# Designing a minibinder against an HxlR family regulator

The target is a bacterial HxlR family transcriptional regulator.

Target sequence: MSDHDVFLADCPARSTLNLIADTWSVVVVFGLGGGPRRYSDLRDRIGGISNKMLTQTLRKLERNGLVERRDLATAPAGVEYRLTELGRSLLGPVTVLARWAEDHAEELAGEDGP

Starting binder sequence: MSEEYYEEVAAALKLIQGFIAKYKNTENEEIKSLIKEFQETLKEFLITGDESLLERMDEIIREIKRAQ

The predicted pose of the binder on its target:
Amino acid sequence: MSDHDVFLADCPARSTLNLIADTWSVVVVFGLGGGPRRYSDLRDRIGGISNKMLTQTLRKLERNGLVERRDLATAPAGVEYRLTELGRSLLGPVTVLARWAEDHAEELAGEDGP
Amino acid sequence: MSEEYYEEVAAALKLIQGFIAKYKNTENEEIKSLIKEFQETLKEFLITGDESLLERMDEIIREIKRAQ
């Protein structure tokens, strides 16, 4: 691992993959791909997500540096969420990786055992 | 509708997680080294977006299966 890798990413690849392989994490990250969104707008766009689930997902993504919140002081007051630079940088690679994984599904699911 | 698409993407990414988990605790030193390289290559891909790294990951999968 080079020094540049340490500077650019603190998390191992496995940890990053665990963060975004959950359905709600993927939906929220891609839902923010078009720009910042208020909590209520994001909730309304994501069909079937509860307040509890959206809040938990946003907190997880925020803790891990993929999403940031901004308190809005102007009317209407409230909270906005957006992808961080790191979160935005994952949109393309994750999409490509998912397609690659689908194309290699039999090989990845593979044979049982050692 | 778009929820179903994201579920498909998440399921595809879980295939990678499962593959890594399957071989991570192997006693085979060759496979152990290969799965470590697979994980490092994956990390580099997520950082750079360099699709040639996916080709390397495909090669590593084949090497692991031959070493079994």

All structures here, and all verdicts on whether binding rises, falls or holds, are computed rather than measured.

## 1. E40V/E51T

What does E40V/E51T do to the starting binder, the first parent?

Predicted affinity is about unchanged, so the parent stays. Binder position 40, in helix 2, has no lasting target contact as either glutamate or valine. In helix 3, Glu51 rests against target Val96, which the shorter threonine only grazes, suggesting that this contact contributes little.

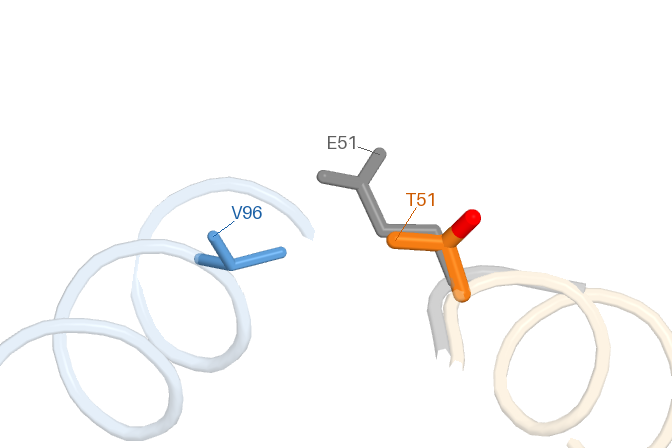
E51T beside target Val96, with the old side chain in gray, the new one in orange and the target in blue. In every panel, a dashed line is a polar contact in that particular model; the discussion ignores those that don't recur across predictions.

## 2. Q39R/K43W

How does Q39R/K43W, in helix 2, compare with the parent?

The two come out level in the prediction, and the mutant is set aside. Binder position 39 only skims the target before and after. Trp43 keeps the lysine's contact with target Ala13 and adds Pro12, while binder Ile61 reaches target Leu108. The extra contact brings no evident benefit.

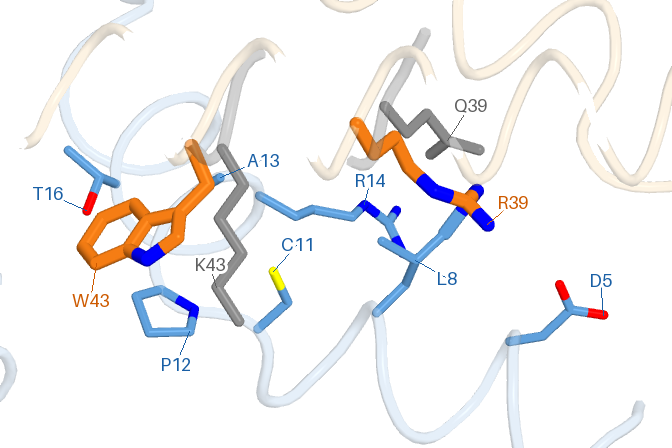
Q39R/K43W near target Leu8, Pro12, Ala13 and Arg14.

## 3. E7L/L42V

Is E7L/L42V expected to help or hurt?

It is expected to help, and this mutant becomes the parent. The substituted residues' own contacts do not explain why: position 7, in helix 1, loses a faint touch on target Thr23, and Val42 only brushes target Leu97 where leucine met both Ala13 and Leu97. The benefit may be indirect, since binder Leu46 now lies against target Val94 and Leu97, and binder Lys22 forms a salt bridge with target Asp112.

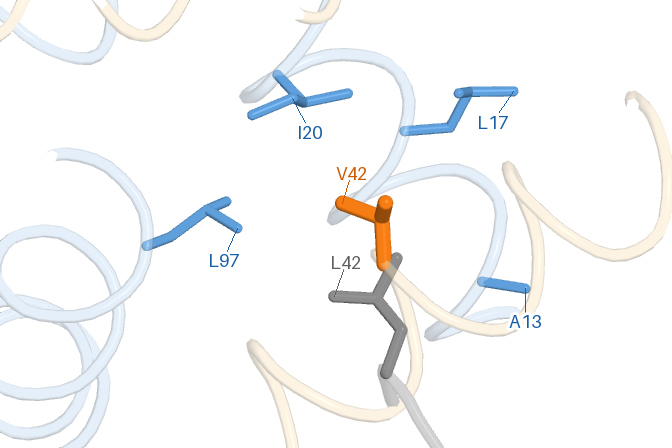
L42V among target Ala13, Leu17, Ile20 and Leu97.

## 4. F19Q/F45W

What follows when F19Q/F45W replaces two phenylalanines?

Predicted affinity decreases sharply, and the parent is kept. Gln19 still meets target Leu108 and adds a hydrogen bond to its backbone. Trp45 retains target Pro93, Val96 and Leu97, but neighboring binder Leu46 loses Leu97. A polar amide may suit Leu108 poorly, or the larger ring may crowd helix 2; this mutant cannot separate the two.

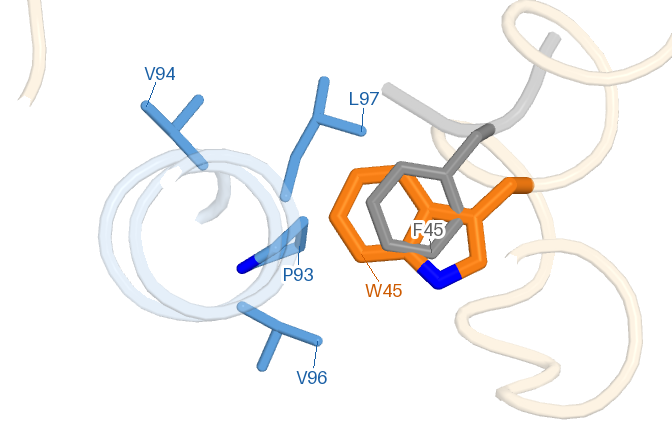
F45W against target Pro93, Val94, Val96 and Leu97.

## 5. K14L/Q17I

How does the binder fare with K14L/Q17I in helix 1?

It comes out behind in the prediction, so neither substitution is retained. Lys14 only grazes target Thr23, whereas Leu14 engages Trp24. Position 17 moves from target Ile20 and Ala21 to Thr23. The binder shifts, and its Leu13 loses target Ile20, so the new hydrophobic groups may draw helix 1 out of a better position.

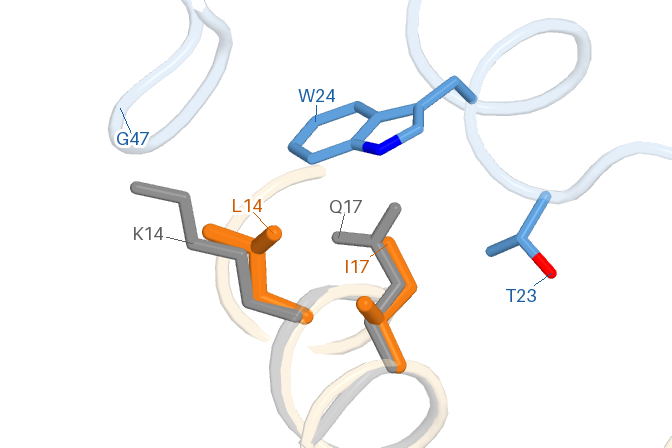
K14L/Q17I near target Thr23, Trp24 and Gly47, with the old binder overlaid on the new pose.

## 6. I16V/Q17A

What is the effect of shortening adjacent side chains with I16V/Q17A?

The pair is predicted to boost binding and is carried forward. Position 16 keeps target Leu97 and trades Trp100 and Ala101 for Ile20, while Ala17 retains target Ala21 but not Ile20. Binder Leu13 gains target Val94, and binder Gln39 gains target Leu17. Smaller side chains plausibly let the helices settle more snugly on this hydrophobic surface.

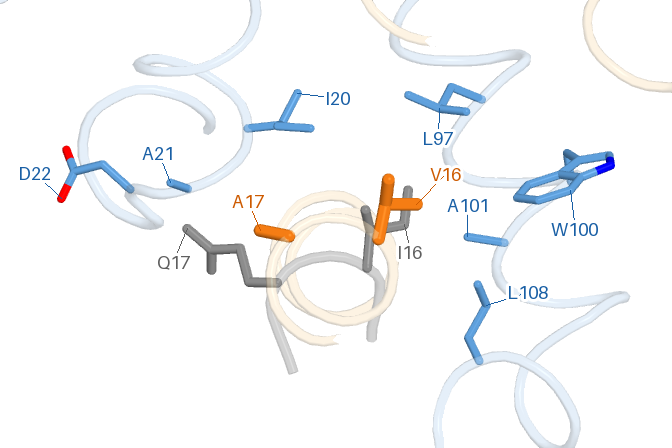
I16V/Q17A with target Ile20, Ala21, Leu97, Trp100 and Ala101.

## 7. F19M/L46Y

Where does F19M/L46Y stand relative to the new parent?

It falls far behind in the prediction and is dropped. Met19 still touches target Leu108, and Tyr46 meets the same target residues as leucine: Thr16, Pro93, Val94 and Leu97. Elsewhere, binder Leu13, Val16 and Lys22 lose target Val94, Leu97 and Asp112, respectively. The bulkier tyrosine may wedge the surfaces apart, though losing the Phe19 ring could also matter.

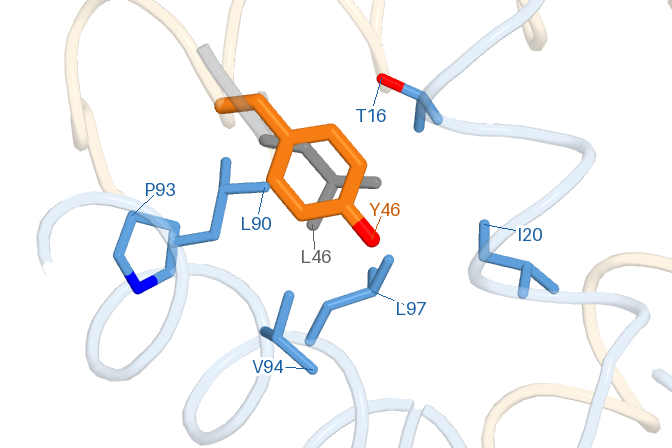
L46Y among target Thr16, Pro93, Val94 and Leu97.

## 8. A10I/I61E

Which way, if any, does A10I/I61E move predicted affinity?

It decreases greatly, leaving the parent in place. Ala10 fits against target Thr23 and Val26, whereas isoleucine meets Val27. Position 61 leaves target Trp100 and, now acidic, lies against Glu107. The binder repositions, with its Tyr6 and Leu7 losing target Val27. Crowding at position 10 and charge repulsion at 61 are both plausible causes.

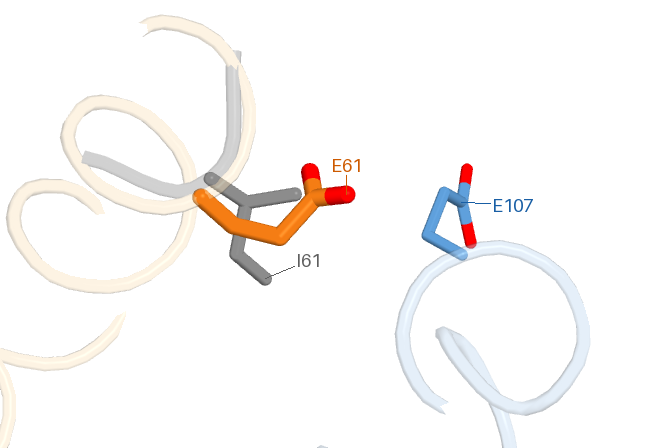
I61E beside target Glu107, with the old binder overlaid on the new pose.

## 9. A10I/D58E

What happens when A10I has a different partner, in A10I/D58E?

This pair is expected to hurt badly and is discarded. Glu58 keeps the aspartate's hydrogen bond to target His104 and adds one to Trp100, which looks harmless. Ile10 again gives up target Thr23 and Val26, and binder Glu3, Leu7 and Leu13 all lose contacts. Large setbacks in both A10I mutants suggest, without proving, that position 10 has little spare room.

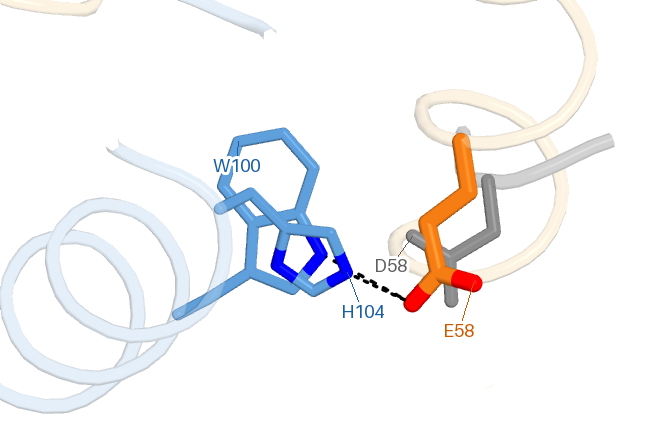
D58E with target Trp100 and His104.

## 10. L7M/F45Q

How does L7M/F45Q affect the design?

It is predicted to diminish binding, so the parent remains. Position 7 moves from target Val27 to Thr23. Phe45 covers target Pro93, Val96 and Leu97, while glutamine offers only a hydrogen bond to the Pro93 backbone. That is probably poor compensation for uncovering a nonpolar patch, although Met7 may share the blame.

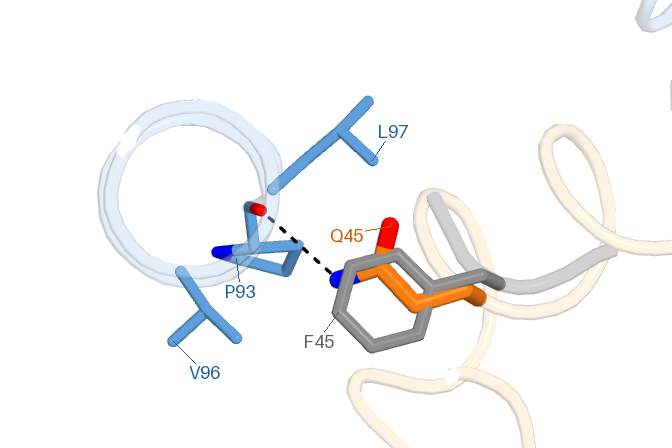
F45Q beside target Pro93, Val96 and Leu97.

## 11. Y6I/K22R

What comes of Y6I/K22R, at opposite ends of helix 1?

Predicted affinity holds roughly steady, and the parent is unchanged. Ile6 reaches target Val27 and Phe30 just as tyrosine does, so an aromatic ring seems optional here. Arg22 exchanges the salt bridge with target Asp112 for hydrogen bonds to the backbone of target Leu108 and Ala109, perhaps an even trade.

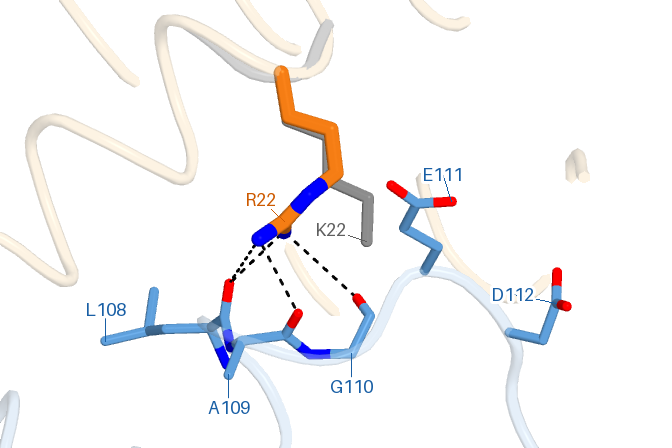
K22R along the target stretch from Leu108 to Asp112.

## 12. L13F/L15Y

How does the prediction respond when L13F/L15Y makes two leucines aromatic?

The mutant comes out far behind and is not kept. Phe13 retains target Val26, Val94, Leu97 and Ala98 but loses Ile20, while Tyr15 keeps target Ala105 and Leu108. Earlier in helix 1, binder Glu3, Leu7 and Ala10 lose contacts. The rings may be too bulky for the helix to lie flush, particularly at the enclosed position 13.

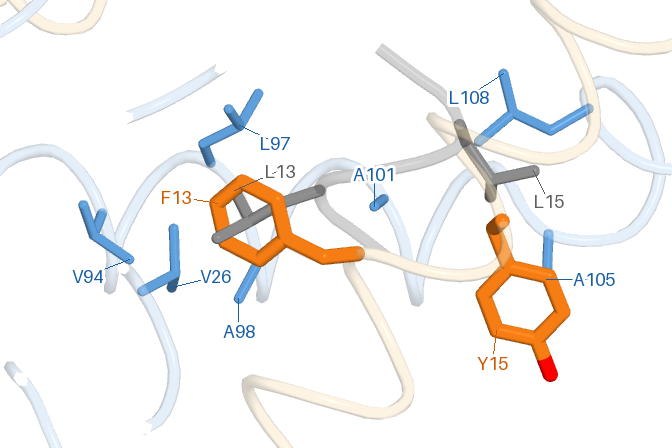
L13F/L15Y with target Val26, Val94, Leu97, Ala98, Ala105 and Leu108.

## 13. K22R/I61D

What should be expected from K22R/I61D?

Predicted affinity decreases, and the parent stands. Arg22 again swaps the salt bridge for backbone hydrogen bonds, a change tolerated in mutant 11. Suspicion therefore falls on Asp61, which gives up isoleucine's contact with target Trp100 and puts a negative charge near target Glu107, much as Glu61 does in mutant 8.

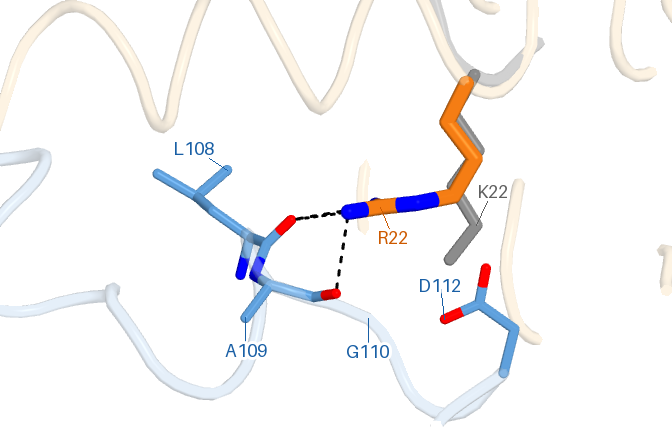
K22R near target Leu108, Ala109, Gly110 and Asp112.

## 14. K43V/D58S

How does K43V/D58S compare with the parent?

It comes out ahead in the prediction and takes over as parent. Val43 meets target Ala13 and Leu17 as lysine does, but brings no charge to these nonpolar residues. Ser58 keeps the hydrogen bond to target His104, adds one to Trp100 and removes a negative charge near Glu107. Glu58 bonds to the same partners in mutant 9, so charge relief may matter more, but neither substitution is tested alone.

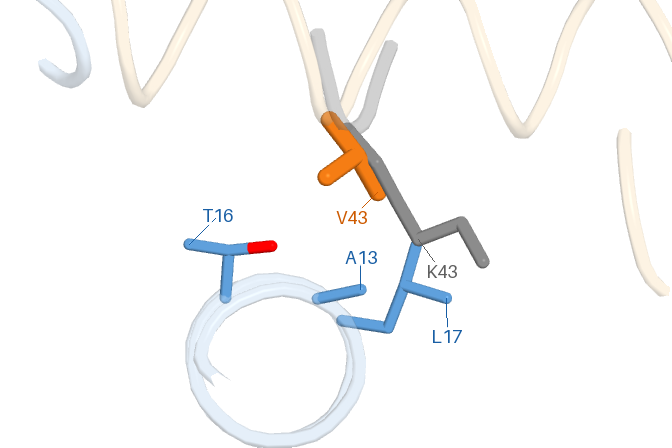
K43V beside target Ala13, Thr16 and Leu17.

## 15. A17Q/F19I

What does A17Q/F19I do, given that it restores the original Gln17?

It is expected to hurt, and is not adopted. In this parent Ala17 touches target Ile20 and Ala21, while glutamine keeps only Ala21. Ile19 still meets target Leu108, but binder Val16 loses target Ile20 and binder Ile61 loses target Trp100. Either the longer side chain at 17 or the missing ring at 19 could loosen the fit.

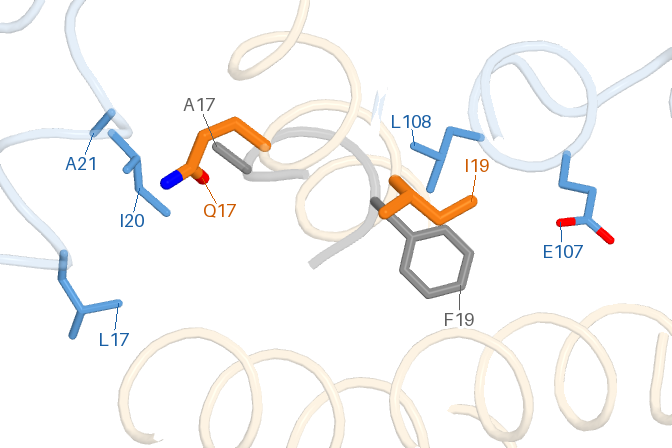
A17Q/F19I with target Ile20, Ala21 and Leu108.

## 16. L15E/F19R

What results from the opposite charges introduced by L15E/F19R?

They are predicted to diminish binding severely, so the parent is retained. Leu15 nestles against target Ala105 and Leu108, whereas glutamate merely skims Ala109. Arg19 stays on target Leu108, but binder Val16 loses target Ile20 and Leu97. Charged groups probably suit this nonpolar face poorly, since burying them means stripping away water.

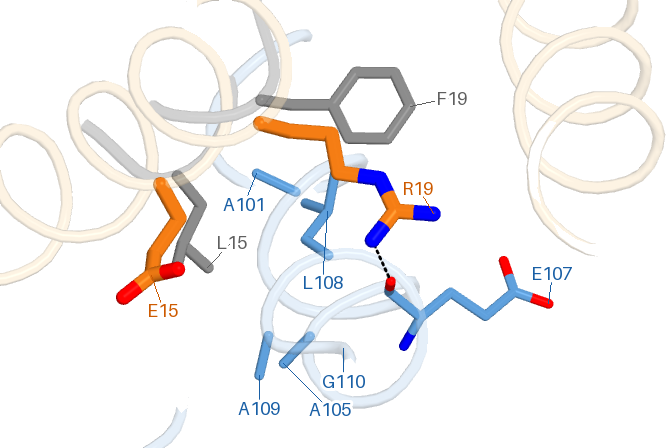
L15E/F19R near target Ala105, Leu108 and Ala109.

## The final design

Mutant 14 is the best overall, far ahead of the starting binder in the prediction. It carries E7L/I16V/Q17A/L42V/K43V/D58S.

Final binder sequence: MSEEYYLEVAAALKLVAGFIAKYKNTENEEIKSLIKEFQETVVEFLITGDESLLERMSEIIREIKRAQ

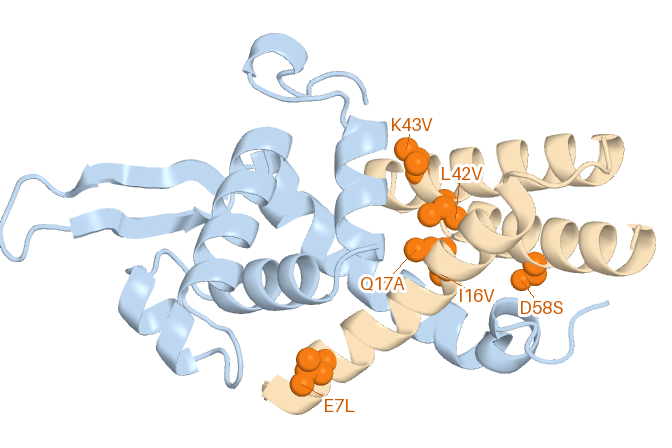
The final complex, with the target in pale blue, the binder in pale orange and side chains that differ from the start as orange spheres.

## What this target wants from a binder

Because the substitutions come in pairs, preferences at single positions are inferences. The predictions favor a closely fitted hydrophobic face on helix 1, centered on Leu13 against target Ile20, Val26, Val94, Leu97 and Ala98. They favor small residues around it (Ala10, Val16 and Ala17), with Leu15 and Phe19 covering target Leu108. Every mutant that replaces Phe19 falls behind, whereas binder position 6 appears to accept tyrosine or isoleucine, and position 22 lysine or arginine.

On helix 2, the predictions favor Phe45 and Leu46 over the target patch around Pro93 and Leu97, with compact valines at binder positions 42 and 43. Binder Phe38, Leu54, Met57 and Ile61 gather around target Trp100, while neutral Ser58 hydrogen-bonds to that residue and to target His104.

They disfavor extra bulk at binder positions 10, 13, 17 and 46, polar or charged replacements at 15, 19 and 45, and acidic side chains near target Glu107, especially at binder position 61.